The target is diphthamide biosynthesis protein 3 from green plants (Viridiplantae).

Target sequence: MSYDEVEIEDMEWSEELQAFTYPCPCGDLFQITKEELCLGEEIARCPSCSLFITVVYNPEDFAADPTPDPNSRKKPSPVAVA

Starting antibody Fv, with VH and VL each numbered sequentially: VH: QVQLQESGPGLVKPSETLSLTCTVSGGSVSSSGDAWGWIRQPPGKGLEWIGSIDHIRITFYNPSLKSRVTISVDTSKNQFSLKMNSMTAADTAVYYCARAGAKIRIGGKKRLVLAFDYWGQGTLVTVSS VL: QSALTQPPSVSGAPGQRVAISCTGSSANVVLHELVHWYQQLPRTAPKLLIYGNEYRASGVPDRFSGSQSGTSASLVITGLQPEDEADYFCQSFDVESIRQVFGTGTKVTVL

All structures and binding changes described here are computed predictions, and none has been checked by measurement.

## Step 1: VH 111 and VL 93

There is reason to expect that VH R111P/VL F93G makes binding far weaker than in the starting design. VH R111 forms a salt bridge with target D28 and hydrogen-bonds to the target's P47 backbone, while VL F93 lies against target P25, C26, C49 and L51. Proline and glycine offer neither the charge nor the aromatic ring, a plausible cause, although the variant cannot be placed reliably.

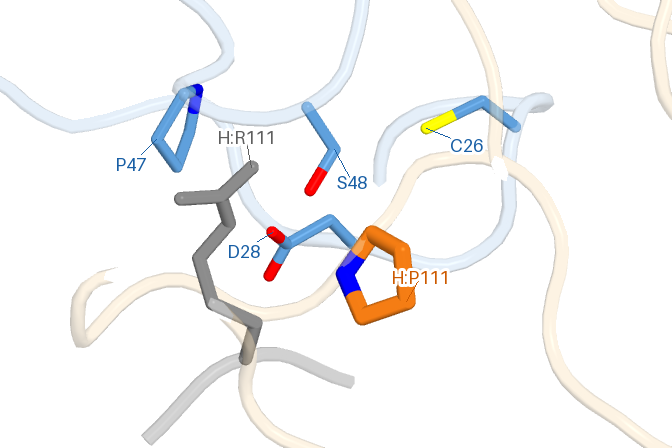
VH R111P is overlaid on the earlier pose, with the old side chain gray, the new one orange, and target C26, D28, P47 and S48 blue. Here and below, any dashes link polar atoms that lie close in one sampled model; the text goes by what most predictions agree on, which may be fewer bonds.

## Step 2: VL 93 and 100

With VL F93W/Q100R, the binder is predicted to hold the target far less tightly. In CDR-L3, tryptophan keeps target P25 and C26 but loses C49 and L51. The glutamine hydrogen-bonds to the backbone of both target P25 and C26, whereas arginine reaches only C26. The larger pair probably fits this loop poorly.

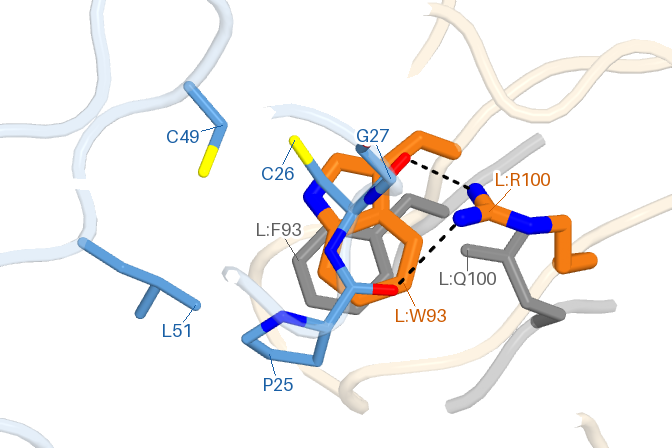
VL F93W/Q100R is shown beside target P25, C26, C49 and L51.

## Step 3: VH 32 and 112

Here's what VH S32R/L112R does: it sharply lowers predicted affinity. VH S32, in CDR-H1, has no stable contact, but VH L112, in CDR-H3, rests on target L29 and bonds through its backbone to target D28. Arginine may suit that nonpolar contact badly, though there is no trustworthy pose to check.

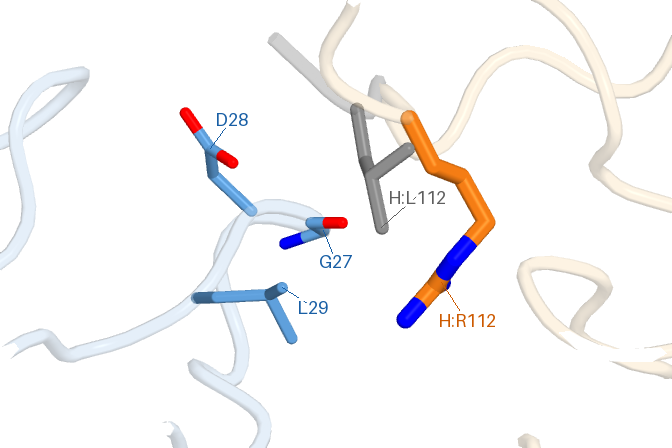
VH L112R is overlaid on the earlier pose near target G27, D28 and L29.

## Step 4: VH 112 and VL 93

When it comes to VH L112G/VL F93L, modelled binding gets much worse. Glycine retains a backbone bond to target D28 but gives up L29, and leucine covers only target C26 and L51. New contacts form elsewhere, but VH H55 loses its hydrogen bond to target E12 and VH K110 its salt bridge to target E16. The starting design remains the best design so far.

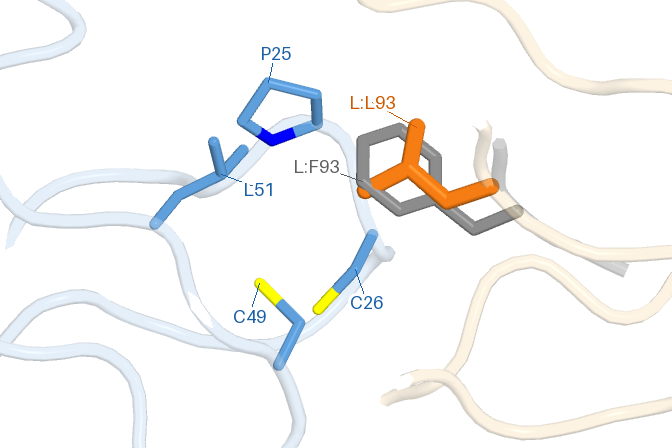
VL F93L is shown with target P25, C26, C49 and L51.

## Step 5: VH 114

What happens to predicted binding with VH L114M is that it goes up. Both side chains sit against target G27, so the contacts alone don't explain the gain. Flexible, unbranched methionine may settle more comfortably over the glycine backbone. This CDR-H3 swap is carried forward.

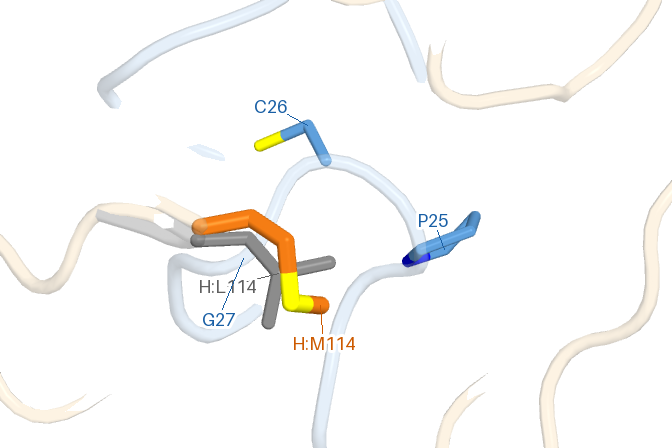
VH L114M is shown with target P25, C26 and G27.

## Step 6: VL 33 and 95

Computationally, the binder carrying VL E33P/V95E binds more favorably than the best design so far. VL V95 touches target L51, whereas glutamate lies against target C49 and S50, hydrogen-bonding to the serine's backbone and side chain. In CDR-L1, the proline gives up the contact with target C49 and just grazes S48; VL F93 also leaves target C49. The new hydrogen bonds are an attractive explanation, but neither swap is tested alone. Both are kept.

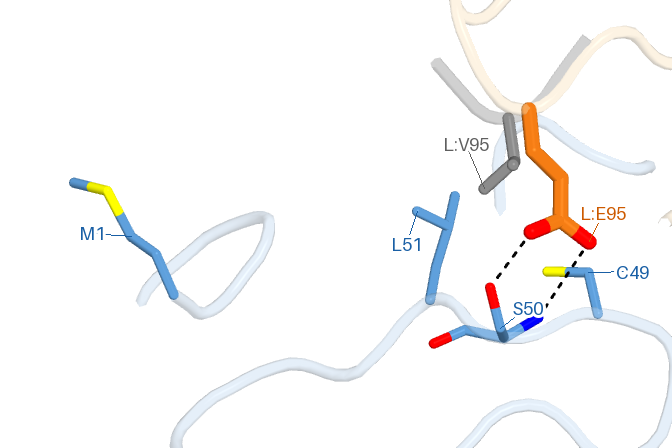
VL V95E is shown with target C49, S50 and L51.

## Step 7: VH 54 and 112

There is reason to expect that VH D54S/L112N leaves binding about the same. Serine, in CDR-H2, touches target P23 as aspartate does, while asparagine only brushes target G27, D28 and L29. VH R111 gains a hydrogen bond to target S48, but VH F60 loses target Y3 and VH K110 loses target E16. Gains and losses may cancel, and the pair is not kept.

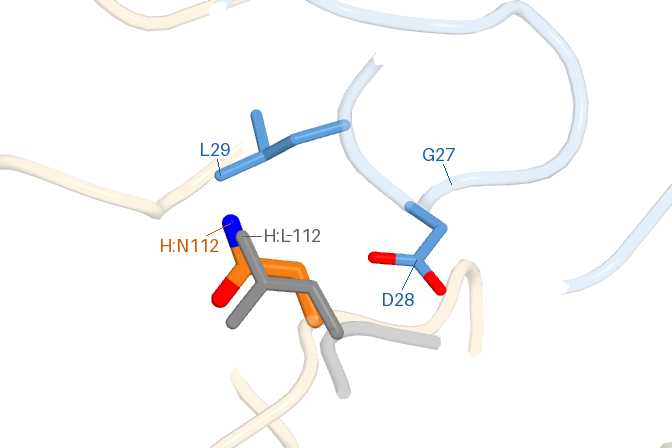
VH L112N is shown with target G27, D28 and L29.

## Step 8: VH 112 and 113

With VH L112D/V113M, the binder appears in the model to bind less tightly. Methionine reaches target D28 and S48, where valine merely grazes G27. Aspartate, however, loses the leucine's hold on target D28 and L29, perhaps because the two carboxylates repel. Both swaps are dropped.

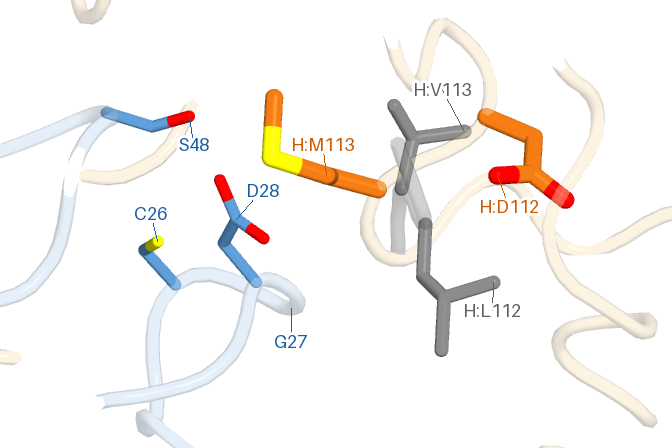
VH L112D/V113M is shown near target G27, D28 and S48, with the old binder overlaid on the new pose.

## Step 9: VH 58

Here's what VH I58V does: it leaves predicted affinity essentially unchanged. Valine meets target Y22 and P23 just as isoleucine does, suggesting that the extra methyl group adds little. The best design so far keeps isoleucine.

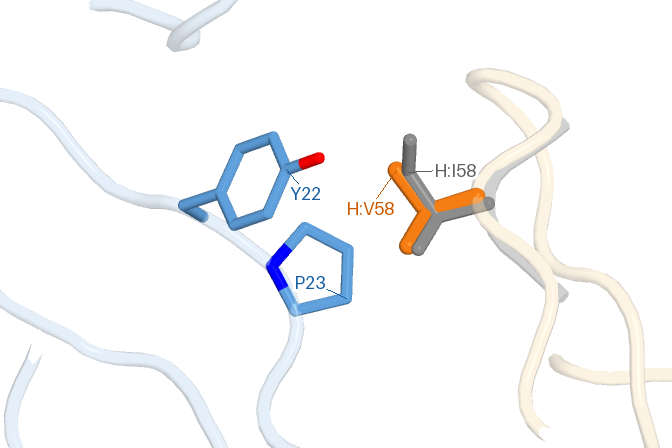
VH I58V is shown with target Y22 and P23.

## Step 10: VH 105 and 111

When it comes to VH R105M/R111W, computed binding gets worse. VH R105 forms a salt bridge with target E16, and methionine finds no lasting contact in its place. Tryptophan stays on target P47 but trades D28 for S48. Removing positive charges beside acidic target residues is the likely cost, and the pair is set aside.

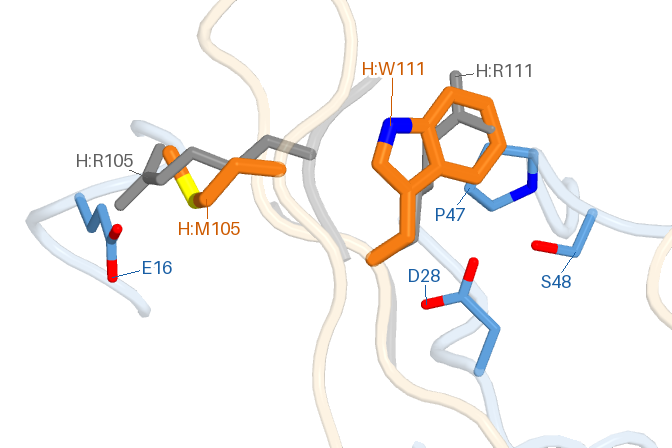
VH R105M/R111W is shown with target E16, D28, P47 and S48.

## Step 11: VH 111 and 112

What happens to predicted binding with VH R111M/L112Y is that it goes down. Methionine likewise touches target P47 and S48 but misses D28. Tyrosine keeps target L29, yet one of the backbone bonds to target D28 disappears. A looser grip on that aspartate may be responsible. Neither swap is retained.

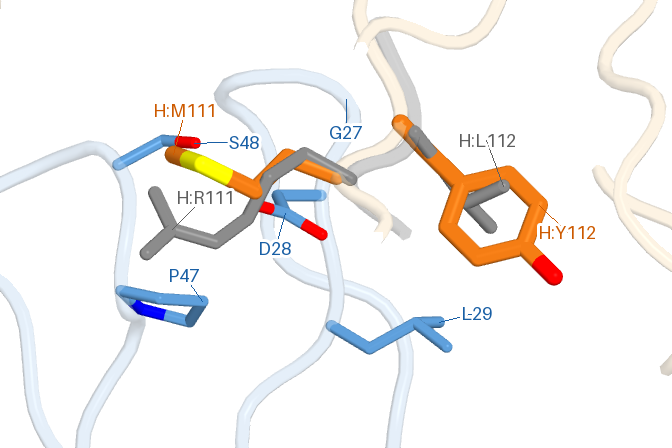
VH R111M/L112Y is shown with target D28, L29, P47 and S48.

## Step 12: VH 54 and 58

Computationally, the binder carrying VH D54S/I58V binds more favorably than the best design so far. Serine still touches target P23, valine still touches target Y22 and P23, and VH F60 loses target Y3, so the contacts don't explain it. Since valine alone makes little difference, the serine probably contributes, perhaps by removing a negative charge near an acidic target. Both swaps are carried forward.

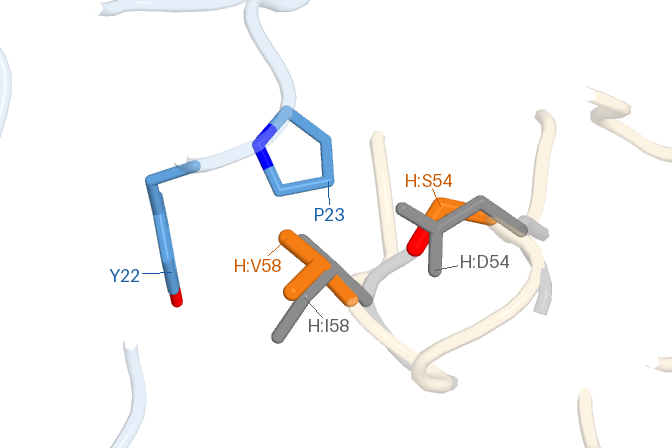
VH D54S/I58V is shown with target Y22 and P23.

## Step 13: VH 111 and VL 100

There is reason to expect that VH R111G/VL Q100T makes binding weaker. Glycine loses the salt bridge to target D28 and the contact with P47. Threonine, presumably too short, loses the glutamine's hydrogen bonds to the backbone of target P25 and C26. Either loss could matter, and the pair is dropped.

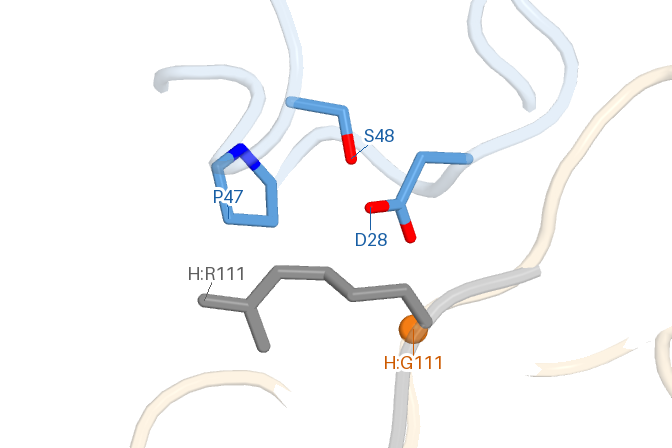
VH R111G is shown with target D28, P47 and S48.

## Step 14: VH 56 and VL 98

With VH I56H/VL I98E, the binder is predicted to bind less tightly. Histidine gains a hydrogen bond to target E12 but leaves Y22 and P23, while glutamate keeps target Y3 but leaves P25. The new bond apparently cannot repay the lost nonpolar packing, so both isoleucines stay.

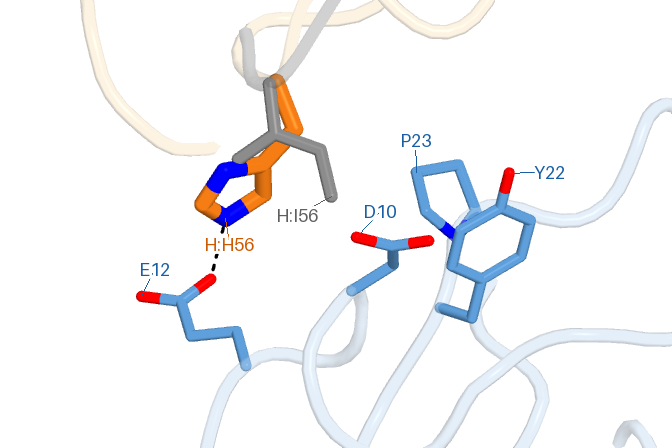
VH I56H is shown with target D10, E12, Y22 and P23.

## Step 15: VL 32 and 93

Here's what VL H32K/F93Q does: it greatly lowers predicted affinity. VL H32 only skims target S48, whereas VL F93 covers target P25, C26 and L51. That makes the lost phenyl ring the likelier cause, but the variant has no dependable pose and the swaps cannot be separated. Neither is kept.

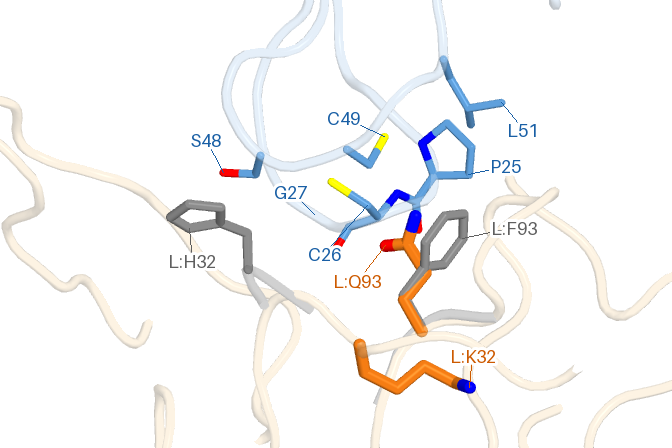
VL H32K/F93Q is overlaid on the earlier pose near target P25, C26, S48 and L51.

## The final design and what the target wants

The best design overall comes from step 12 and carries VH D54S/I58V/L114M and VL E33P/V95E. It is predicted to bind far better than the start, with a confidently modelled interface.

Final sequence: VH: QVQLQESGPGLVKPSETLSLTCTVSGGSVSSSGDAWGWIRQPPGKGLEWIGSISHIRVTFYNPSLKSRVTISVDTSKNQFSLKMNSMTAADTAVYYCARAGAKIRIGGKKRLVMAFDYWGQGTLVTVSS VL: QSALTQPPSVSGAPGQRVAISCTGSSANVVLHPLVHWYQQLPRTAPKLLIYGNEYRASGVPDRFSGSQSGTSASLVITGLQPEDEADYFCQSFDEESIRQVFGTGTKVTVL

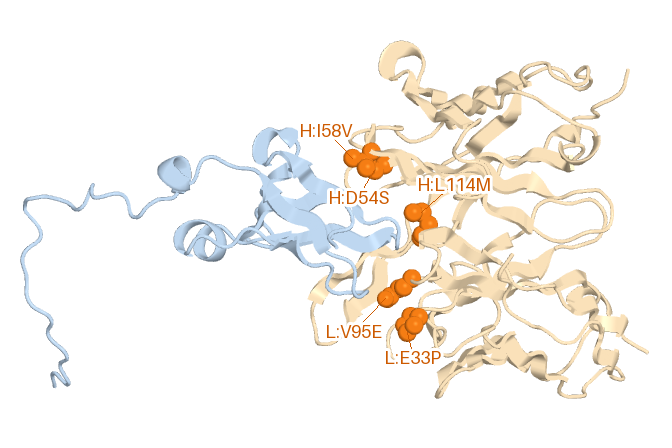
The final complex is shown with the target pale blue, the binder pale orange, and side chains that differ from the start as orange spheres.

The predictions favor nonpolar cover along the target's Y22 to G27 stretch: aliphatic side chains at VH 56, VH 58 and VL 98, methionine at VH 114, and phenylalanine at VL 93, alongside the unvaried VH F60. At VH 54, small, neutral serine is favored in combination with VH V58.

Around that core, they favor matched polar partners: VH R111 for target D28, VL Q100 for the backbone of target P25 and C26, and VL E95, introduced with VL P33, for target S50. VH H55 and K110, never varied, meet target E12 and E16 respectively. Leucine at VH 112 combines backbone bonding with packing on target L29, although asparagine is tolerated alongside VH D54S.

They argue against replacing VL F93 or VH R111, putting a charge at VH 112, or making VH 56 and VL 98 polar. Each of those warnings rests on paired swaps, so the cost of any single one remains an inference.